# Mutating a minibinder against a Chloroflexota phosphatase-domain protein

The target is the phosphotyrosine protein phosphatase I domain-containing protein from a Chloroflexota bacterium.

Target sequence: MQRVLIVDPDHGARSQMADALLRNAVMLIPGVSPDQYDIASAGTDPAGSLDGVADVLREIGVGFEPARRALVTALRPPPDLLIVVCEEDCGSCPYVPGARHVVRWPQPDPDGVPADERIGVLRHIREDLGLRAAMLVNLGGLPRR

Starting minibinder sequence: MIYLFRIPRREAVRVYNNLAFYFARMGRRRRPPPTLTEEDLGDDDGDVILIVDSDTKTVTIVV

Structure prediction before any mutation:
Amino acid sequence: MQRVLIVDPDHGARSQMADALLRNAVMLIPGVSPDQYDIASAGTDPAGSLDGVADVLREIGVGFEPARRALVTALRPPPDLLIVVCEEDCGSCPYVPGARHVVRWPQPDPDGVPADERIGVLRHIREDLGLRAAMLVNLGGLPRR
Amino acid sequence: MIYLFRIPRREAVRVYNNLAFYFARMGRRRRPPPTLTEEDLGDDDGDVILIVDSDTKTVTIVV
């Protein structure tokens, strides 16, 4: 079993969408057992907005169970895989000491755009994270690029 | 957005078909996706390139 922890600064749309999309990929990709992965997500200051997240996931038939989890509750034991979903140049990206492997899936902060742009940004994030999650599951780990 | 994945030839059939299946389920396609077979890859032992367009949900393999 591989322990996967997905983190962002705020346990908001980005980390929780990645969580939902990764769970969905584990369910849909043939030859993968749900018992192979223990998936969780958290954020440094878990106050990120979840507005629109359930809606954009529902557009593609993906379920969503909203949560709030502070990263300090998720540090031990360290994950086998840490997935960091921050903006590329974000100085406040969280990390977890002792994670065996770390990957970055950079995403824009949907709380940082005008409200009338939020749904479009969420859809972009959904498509990118969905593909990255599907390839992670398909390759059994980190894709080589 | 366009993604390039370099994958071992032995994995190519499985990865391509799984991803095409995933896109069909996510994209609610009317037709089943095409499937790749070992014969489609030829005899080369080298890696293959998987080209993925996440906007159009298309997967192309370059042998």

All structures and binding outcomes here are computed predictions, not laboratory measurements.

## Round 1: Leu4→Phe/Asn18→Ser/Leu19→His

Q: In the binder's helix, Asn18 hydrogen-bonds to target Asn138 and touches Ile29 and Pro30, while Leu19 rests on target Leu131 and Met135. Leu4, on the first strand, grazes target Arg145. Would ordering Leu4→Phe/Asn18→Ser/Leu19→His give me a better binder?

A: No, a worse one is predicted, with no reliable placement on the target. Shortening residue 18 or making residue 19 more polar could be responsible. The starting design remains the parent, on which the next mutations are made.

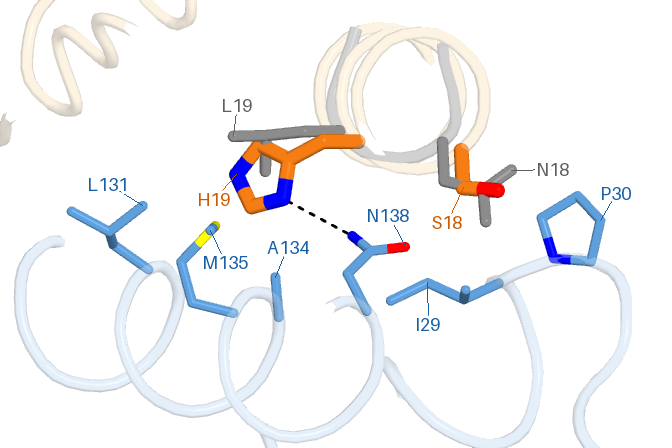
Leu19→His and Asn18→Ser, with old side chains gray, new ones orange and target residues, including Leu131, Met135 and Asn138, blue. Dashes in these pictures mark polar contacts in a single prediction; some don't hold up in repeat predictions, and the text doesn't count them.

## Round 2: Phe5→Tyr/Phe21→Ala/Ser54→Tyr/Lys57→Glu

Q: The binder's Phe5 touches target Met135, Phe21 meets target Pro30, and loop residue Ser54 brushes target Glu127 and Leu131. Its Lys57 forms a salt bridge with that glutamate. Is Phe5→Tyr/Phe21→Ala/Ser54→Tyr/Lys57→Glu favourable or unfavourable for binding?

A: Strongly unfavourable in the prediction, and the bound arrangement is uncertain. Glu57 may repel target Glu127, though the other mutations could share the blame.

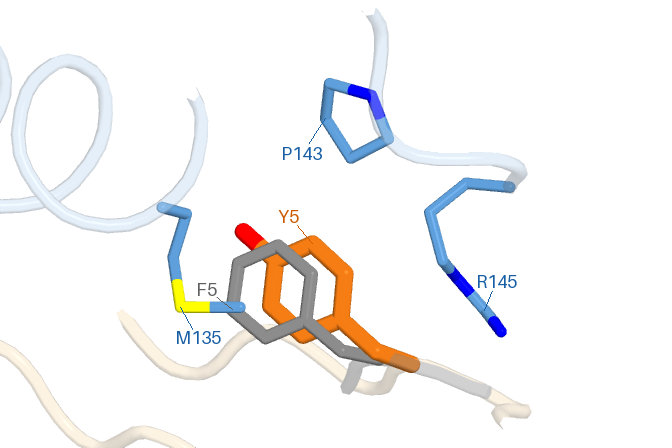
Phe5→Tyr, overlaid on the parent's pose, near target Met135, Pro143 and Arg145.

## Round 3: Asn17→Asp/Tyr22→His/Val52→Ile

Q: In the binder's helix, Asn17 has no lasting target contact, while Tyr22 lies against target Ala25, Leu28, Ile29 and Ala134 and hydrogen-bonds to the Gly130 backbone. Val52, on the binder's second strand, touches target Leu131. If I introduce Asn17→Asp/Tyr22→His/Val52→Ile, does binding go down?

A: No, predicted binding goes up, and this becomes the parent. The binder shifts, with His22 against target Gly130, Leu131 and Ala134, and Ile52 reaching target Met135 as well as Leu131. Binder Tyr3, Phe5 and Leu19 gain contacts with target Met135, Leu139 and Ala134, respectively. Hydrogen bonds to target Asp128 and the Gly130 and Asn138 backbones are lost. Better nonpolar packing may outweigh those losses, but no single mutation can be credited.

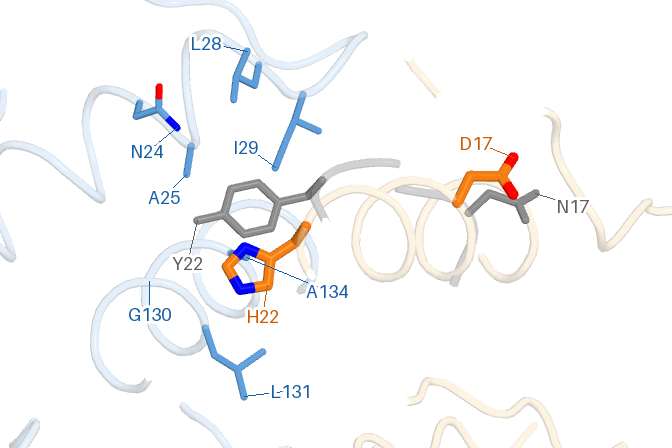
Tyr22→His and Asn17→Asp, with target residues including Leu28, Gly130, Leu131 and Ala134.

## Round 4: Phe21→Asp

Q: Phe21, in the binder's helix, now leans on target Leu28. Does Phe21→Asp improve binding, or is it a liability?

A: It improves predicted binding and is carried forward. Asp21 makes no stable contact with the target, so the contacts do not explain the gain. Perhaps a charged side chain suits a partly exposed site better than a hydrophobic ring.

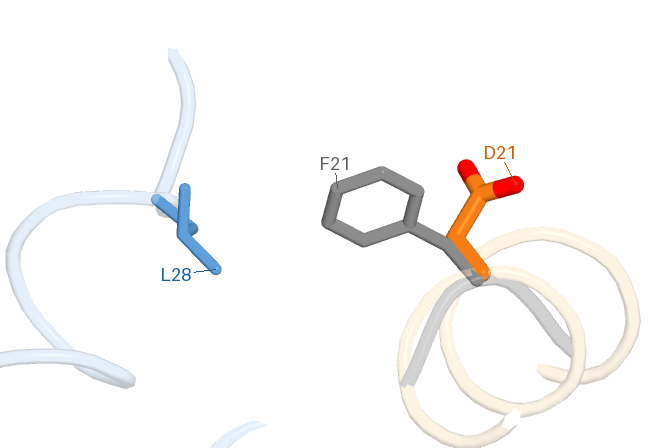
Phe21→Asp beside target Leu28.

## Round 5: Phe5→Tyr/Ile7→Met/Ser54→Ala

Q: On the binder's first strand, Phe5 sits against target Met135 and Leu139, and Ile7 grazes target Leu139. Binder Ser54 skims target Leu131. Is Phe5→Tyr/Ile7→Met/Ser54→Ala neutral for binding?

A: No, it is predicted to be detrimental. The new side chains keep the same partners, but binder Tyr3 loses target Leu131 and binder Leu50 loses target Leu139. Together, the mutations may disturb how the strands sit on the target.

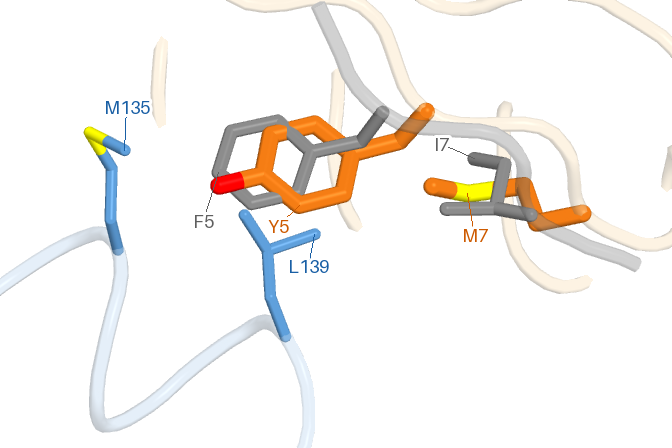
Phe5→Tyr and Ile7→Met with target Met135 and Leu139.

## Round 6: Val15→Ala

Q: Val15, in the binder's helix, presses on target Leu139. Would ordering Val15→Ala give me a better binder than the parent?

A: No, the prediction is a worse binder. Ala15 only brushes target Asn138 and Leu139, although binder Leu19 picks up target Met135 and Leu139. A lone methyl group probably cannot fill the space that valine occupies.

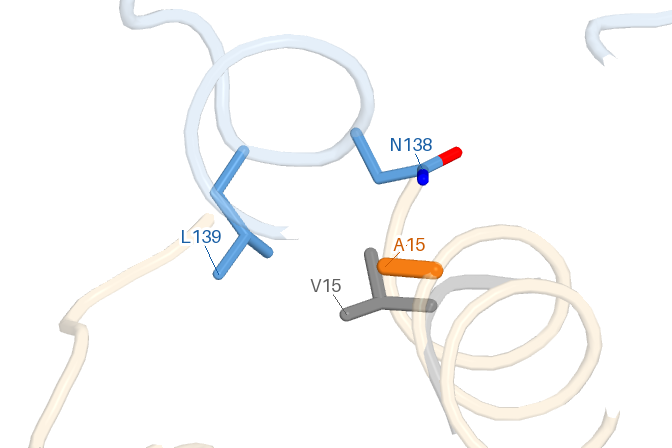
Val15→Ala with target Asn138 and Leu139.

## Round 7: Arg14→His/Phe23→Tyr/Ile52→Tyr

Q: In the binder's helix, Arg14 just reaches target Asn138 and Phe23 rests on target Leu131. Binder Ile52 contacts target Leu131 and Met135. Is Arg14→His/Phe23→Tyr/Ile52→Tyr favourable or unfavourable?

A: Highly unfavourable for predicted binding, with no dependable model of the complex. The tyrosines may crowd target Leu131 and bring hydroxyls into a nonpolar patch, but this round does not separate the mutations.

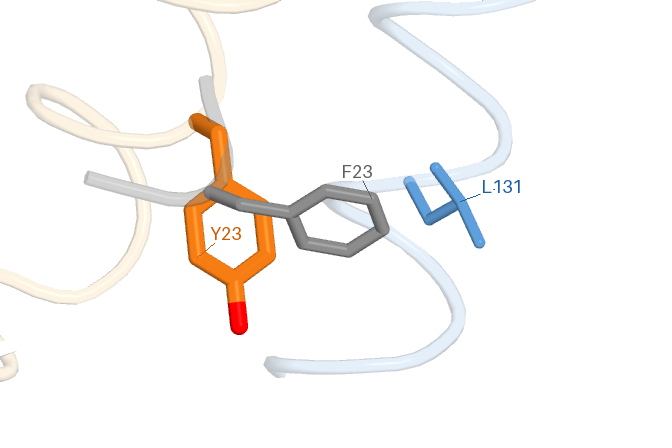
Phe23→Tyr, superimposed on the parent's pose, beside target Leu131.

## Round 8: Phe23→Asn

Q: The ring of binder Phe23 lies against target Leu131. If I introduce Phe23→Asn alone, does binding go down?

A: Yes, predicted binding drops sharply, and the binder's position becomes uncertain. A small, polar amide is likely a poor replacement for the broad hydrophobic face that phenylalanine offers the leucine.

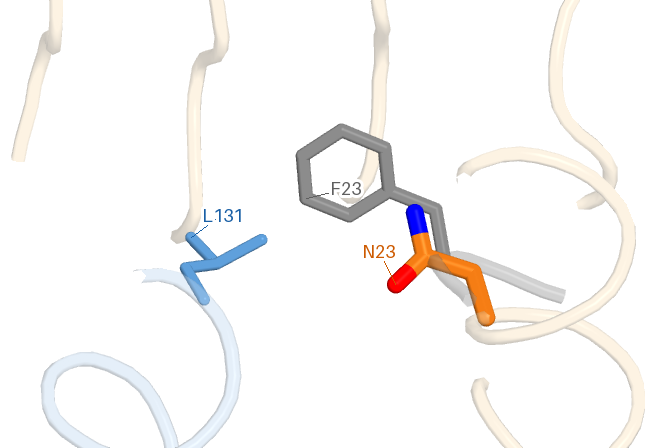
Phe23→Asn with target Leu131.

## Round 9: Asn18→Gln

Q: Asn18, in the binder's helix, nestles against target Asn138 and hydrogen-bonds to it. Does Asn18→Gln improve binding, or is it a liability?

A: It is a serious predicted liability, leaving no trustworthy bound structure. Glutamine keeps the amide but adds a methylene group, which suggests that reach and geometry matter here as well as hydrogen-bonding ability.

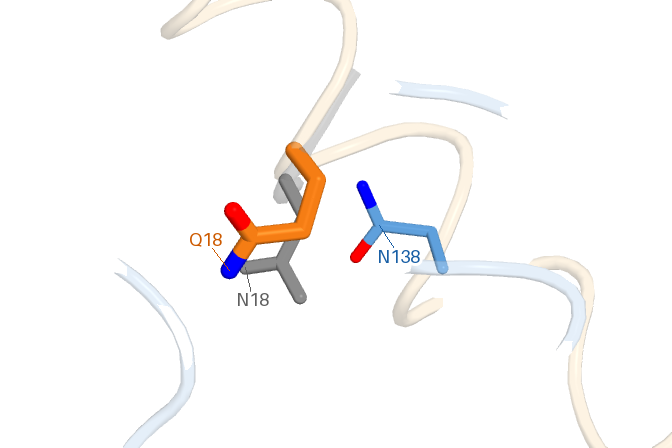
Asn18→Gln beside target Asn138.

## Round 10: Leu19→Gln

Q: Leu19, in the binder's helix, touches target Ala134. Is Leu19→Gln a neutral change for binding?

A: No, it is computed to be very detrimental, and the binder cannot be placed reliably. Glutamine is close to leucine in size, so the likely problem is a polar amide facing a nonpolar stretch of target helix.

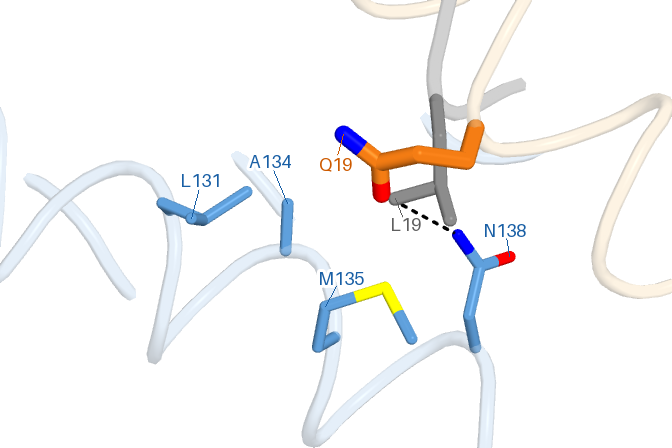
Leu19→Gln with target Leu131, Ala134, Met135 and Asn138.

## Round 11: Leu4→Arg/Glu11→Asp/Gly27→Ala/Thr35→Arg

Q: The binder's Leu4 (first strand), Glu11 and Gly27 (helix) and Thr35 (loop) all lack lasting target contacts. Would ordering Leu4→Arg/Glu11→Asp/Gly27→Ala/Thr35→Arg give me a better binder?

A: Yes, a better binder is predicted, and it becomes the parent. None of the new residues holds a target contact, but binder Arg28 now lies against target Glu59. Alanine favours helices more than glycine does, so Ala27 might steady the adjoining loop, though its effect is not isolated.

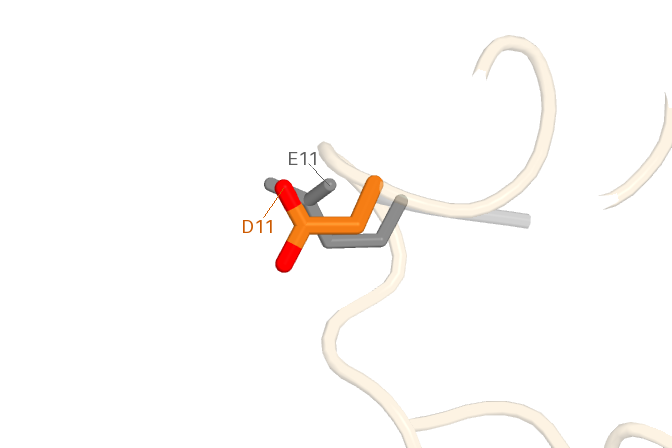
Glu11→Asp, with no target residue near enough to be drawn.

## Round 12: Phe5→Trp/Asn18→Gln/Arg28→Glu/Leu50→Ile

Q: Binder Phe5 and Leu50 both touch target Leu139, and Phe5 also meets target Met135. Binder Asn18 and Arg28 hydrogen-bond to target Asn138 and the Glu59 backbone, respectively. Is Phe5→Trp/Asn18→Gln/Arg28→Glu/Leu50→Ile favourable or unfavourable?

A: Very unfavourable, by prediction, and no clear binding mode emerges. Asn18→Gln is damaging alone and may suffice to explain this. A bulky Trp5, or a negative charge beside target Glu59, could add to the harm.

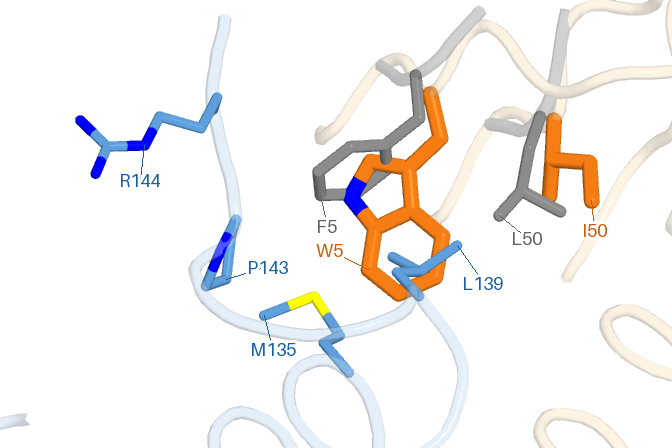
Phe5→Trp and Leu50→Ile, overlaid on the parent's pose, with target Met135, Leu139, Pro143 and Arg144.

## Round 13: Val15→Ile

Q: Binder Val15 still rests on target Leu139. If I introduce Val15→Ile, does binding go down?

A: No, predicted binding holds about steady, and the parent keeps valine. Ile15 touches the same leucine. Taken with the alanine result, this suggests that valine is large enough to make the contact and an extra carbon adds little.

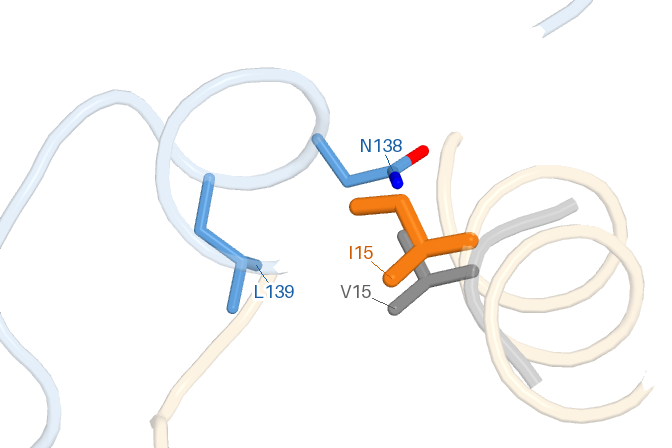
Val15→Ile with target Asn138 and Leu139.

## Round 14: Leu19→Met/His22→Asp/Arg25→Trp

Q: Along the binder's helix, Leu19 meets target Ala134, His22 covers target Gly130, Leu131 and Ala134, and Arg25 touches target Leu28. Does Leu19→Met/His22→Asp/Arg25→Trp improve binding, or is it a liability?

A: It is a major liability in the prediction, with the complex too uncertain to read contacts from. A charged Asp22 against a nonpolar surface is a plausible cause, but Met19 and Trp25 cannot be cleared.

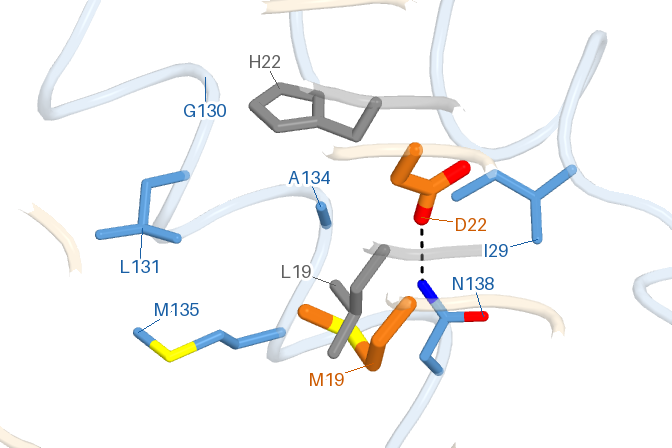
Leu19→Met and His22→Asp, with target residues including Gly130, Leu131, Ala134 and Met135.

## Round 15: Asn18→Ser/His22→Phe/Leu50→Val

Q: Binder Asn18 hydrogen-bonds to target Asn138, and His22 sits on target Gly130, Leu131 and Ala134. Leu50, on the binder's second strand, touches target Leu139. Is Asn18→Ser/His22→Phe/Leu50→Val neutral for binding?

A: No, it is modelled as strongly detrimental. Ser18 keeps the hydrogen bond and Phe22 keeps histidine's partners. However, Ser18 no longer packs against target Asn138, Val50 loses target Leu139, and binder Arg25 leaves target Leu28. The shorter side chains may loosen the interface even though the hydrogen bond survives.

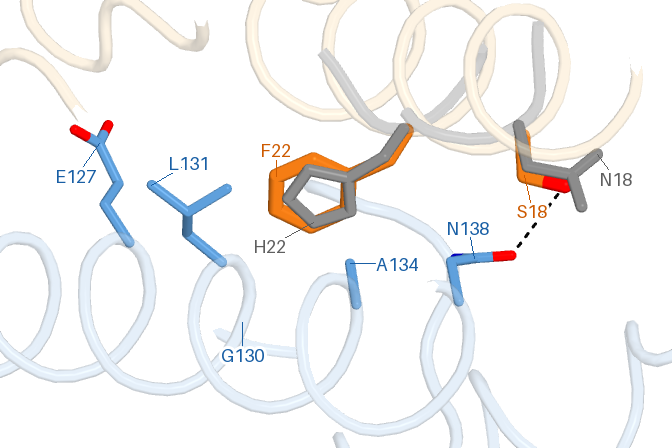
His22→Phe and Asn18→Ser with target Glu127, Gly130, Leu131, Ala134 and Asn138.

## Round 16: Tyr3→Trp/Leu50→Ala/Lys57→Phe

Q: On the binder's strands, Tyr3 contacts target Leu131 and Met135, Leu50 meets target Leu139, and Lys57 forms a salt bridge with target Glu127. Would ordering Tyr3→Trp/Leu50→Ala/Lys57→Phe give me a better binder?

A: No, a far worse one is expected, with no convincing docked position. Added bulk at residue 3, a gap at residue 50 and the missing charge at residue 57 could each contribute.

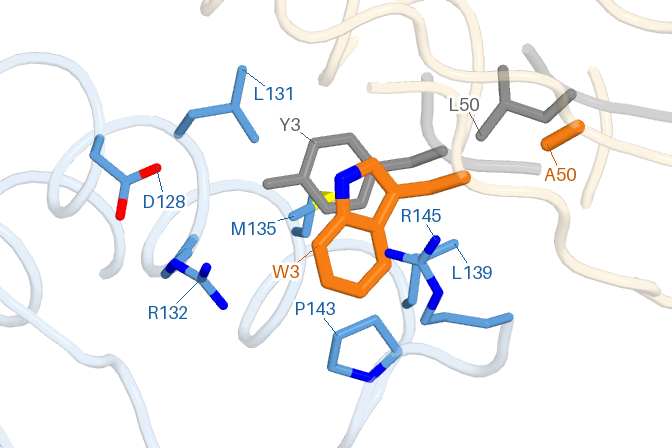
Tyr3→Trp and Leu50→Ala, with target residues including Asp128, Leu131, Met135 and Leu139.

## Round 17: Tyr16→His

Q: Tyr16, in the binder's helix, has no persistent contact with the target. Is Tyr16→His favourable or unfavourable for binding?

A: Favourable, as predicted, and the mutation joins the parent. His16 has no persistent target contact either, so the interface offers no explanation. The effect may be indirect, through the binder's own fold.

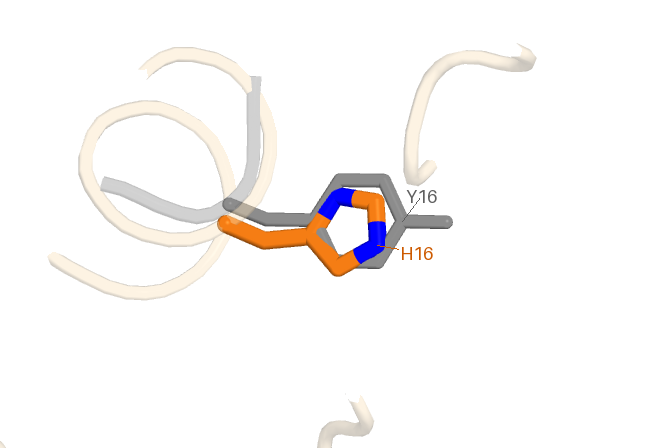
Tyr16→His, with no target residue close enough to show.

## Round 18: Phe23→Trp

Q: Phe23 reaches from the binder's helix to target Leu131. If I introduce Phe23→Trp, does binding go down?

A: Yes, computed binding falls steeply, and no well-defined complex results. Tryptophan is aromatic but probably too large here. Since asparagine also fares badly, the site seems to need phenylalanine's size as well as its nonpolar character.

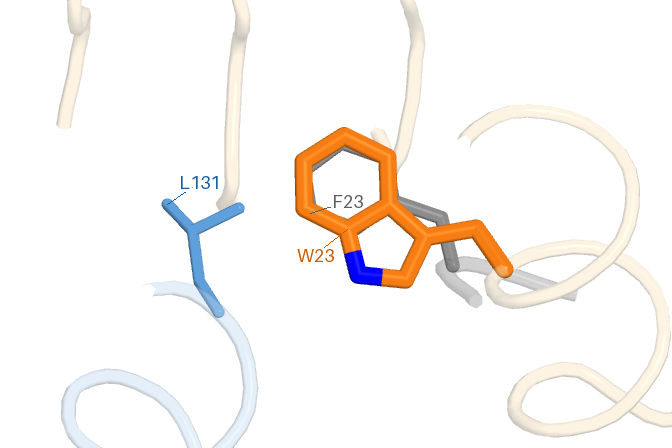
Phe23→Trp beside target Leu131.

## Round 19: Leu19→Lys

Q: Binder Leu19 lies against the methyl group of target Ala134. Does Leu19→Lys improve binding, or is it a liability?

A: It is a severe predicted liability, and the binder's placement is unresolved. Burying a charge at this nonpolar site is probably costly, in line with the result for polar glutamine.

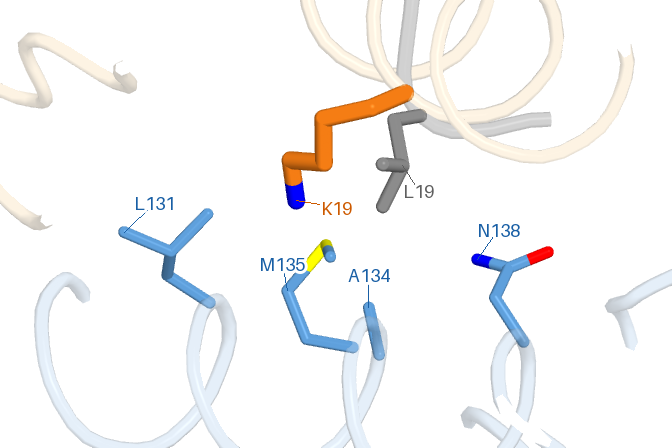
Leu19→Lys with target Leu131, Ala134, Met135 and Asn138.

## The resulting design

The best design is the parent from round 17, carrying Leu4→Arg/Glu11→Asp/Tyr16→His/Asn17→Asp/Phe21→Asp/Tyr22→His/Gly27→Ala/Thr35→Arg/Val52→Ile. It is predicted to bind far better than the starting design, and its interface is modelled with confidence.

Final sequence: MIYRFRIPRRDAVRVHDNLADHFARMARRRRPPPRLTEEDLGDDDGDVILIIDSDTKTVTIVV

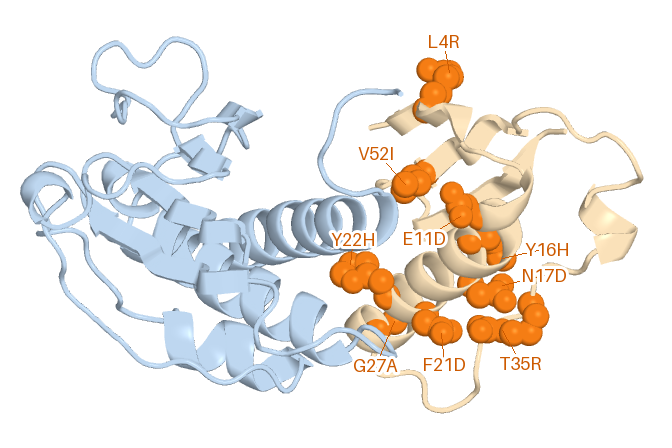
The whole final complex, with the target pale blue, the binder pale orange and side chains that differ from the start as orange spheres.

## What this target wants from a binder

The predictions favour nonpolar cover for the target helix bearing Leu131, Ala134, Met135 and Leu139. The binder's strands supply aromatic Tyr3 and Phe5 and aliphatic Leu50 and Ile52, although these positions are only changed alongside others. Single mutations give firmer guidance for the binder's helix: valine or isoleucine at 15, leucine at 19, phenylalanine at 23, and asparagine at 18 to hydrogen-bond with target Asn138.

Around this core, binder His22 lies over target Gly130, Leu131 and Ala134. Binder Arg25 meets target Leu28, Met26 touches target Ile60, Arg126 and Glu127, and Arg28 hydrogen-bonds to the backbone of target Glu59. The predictions also favour binder Asp21 and His16, though neither holds a target contact.

They argue against polar or charged side chains at binder position 19, much smaller or larger ones at 23, alanine at 15 and glutamine at 18. Combinations that shorten Leu50 also fare poorly, though the blame there is less certain.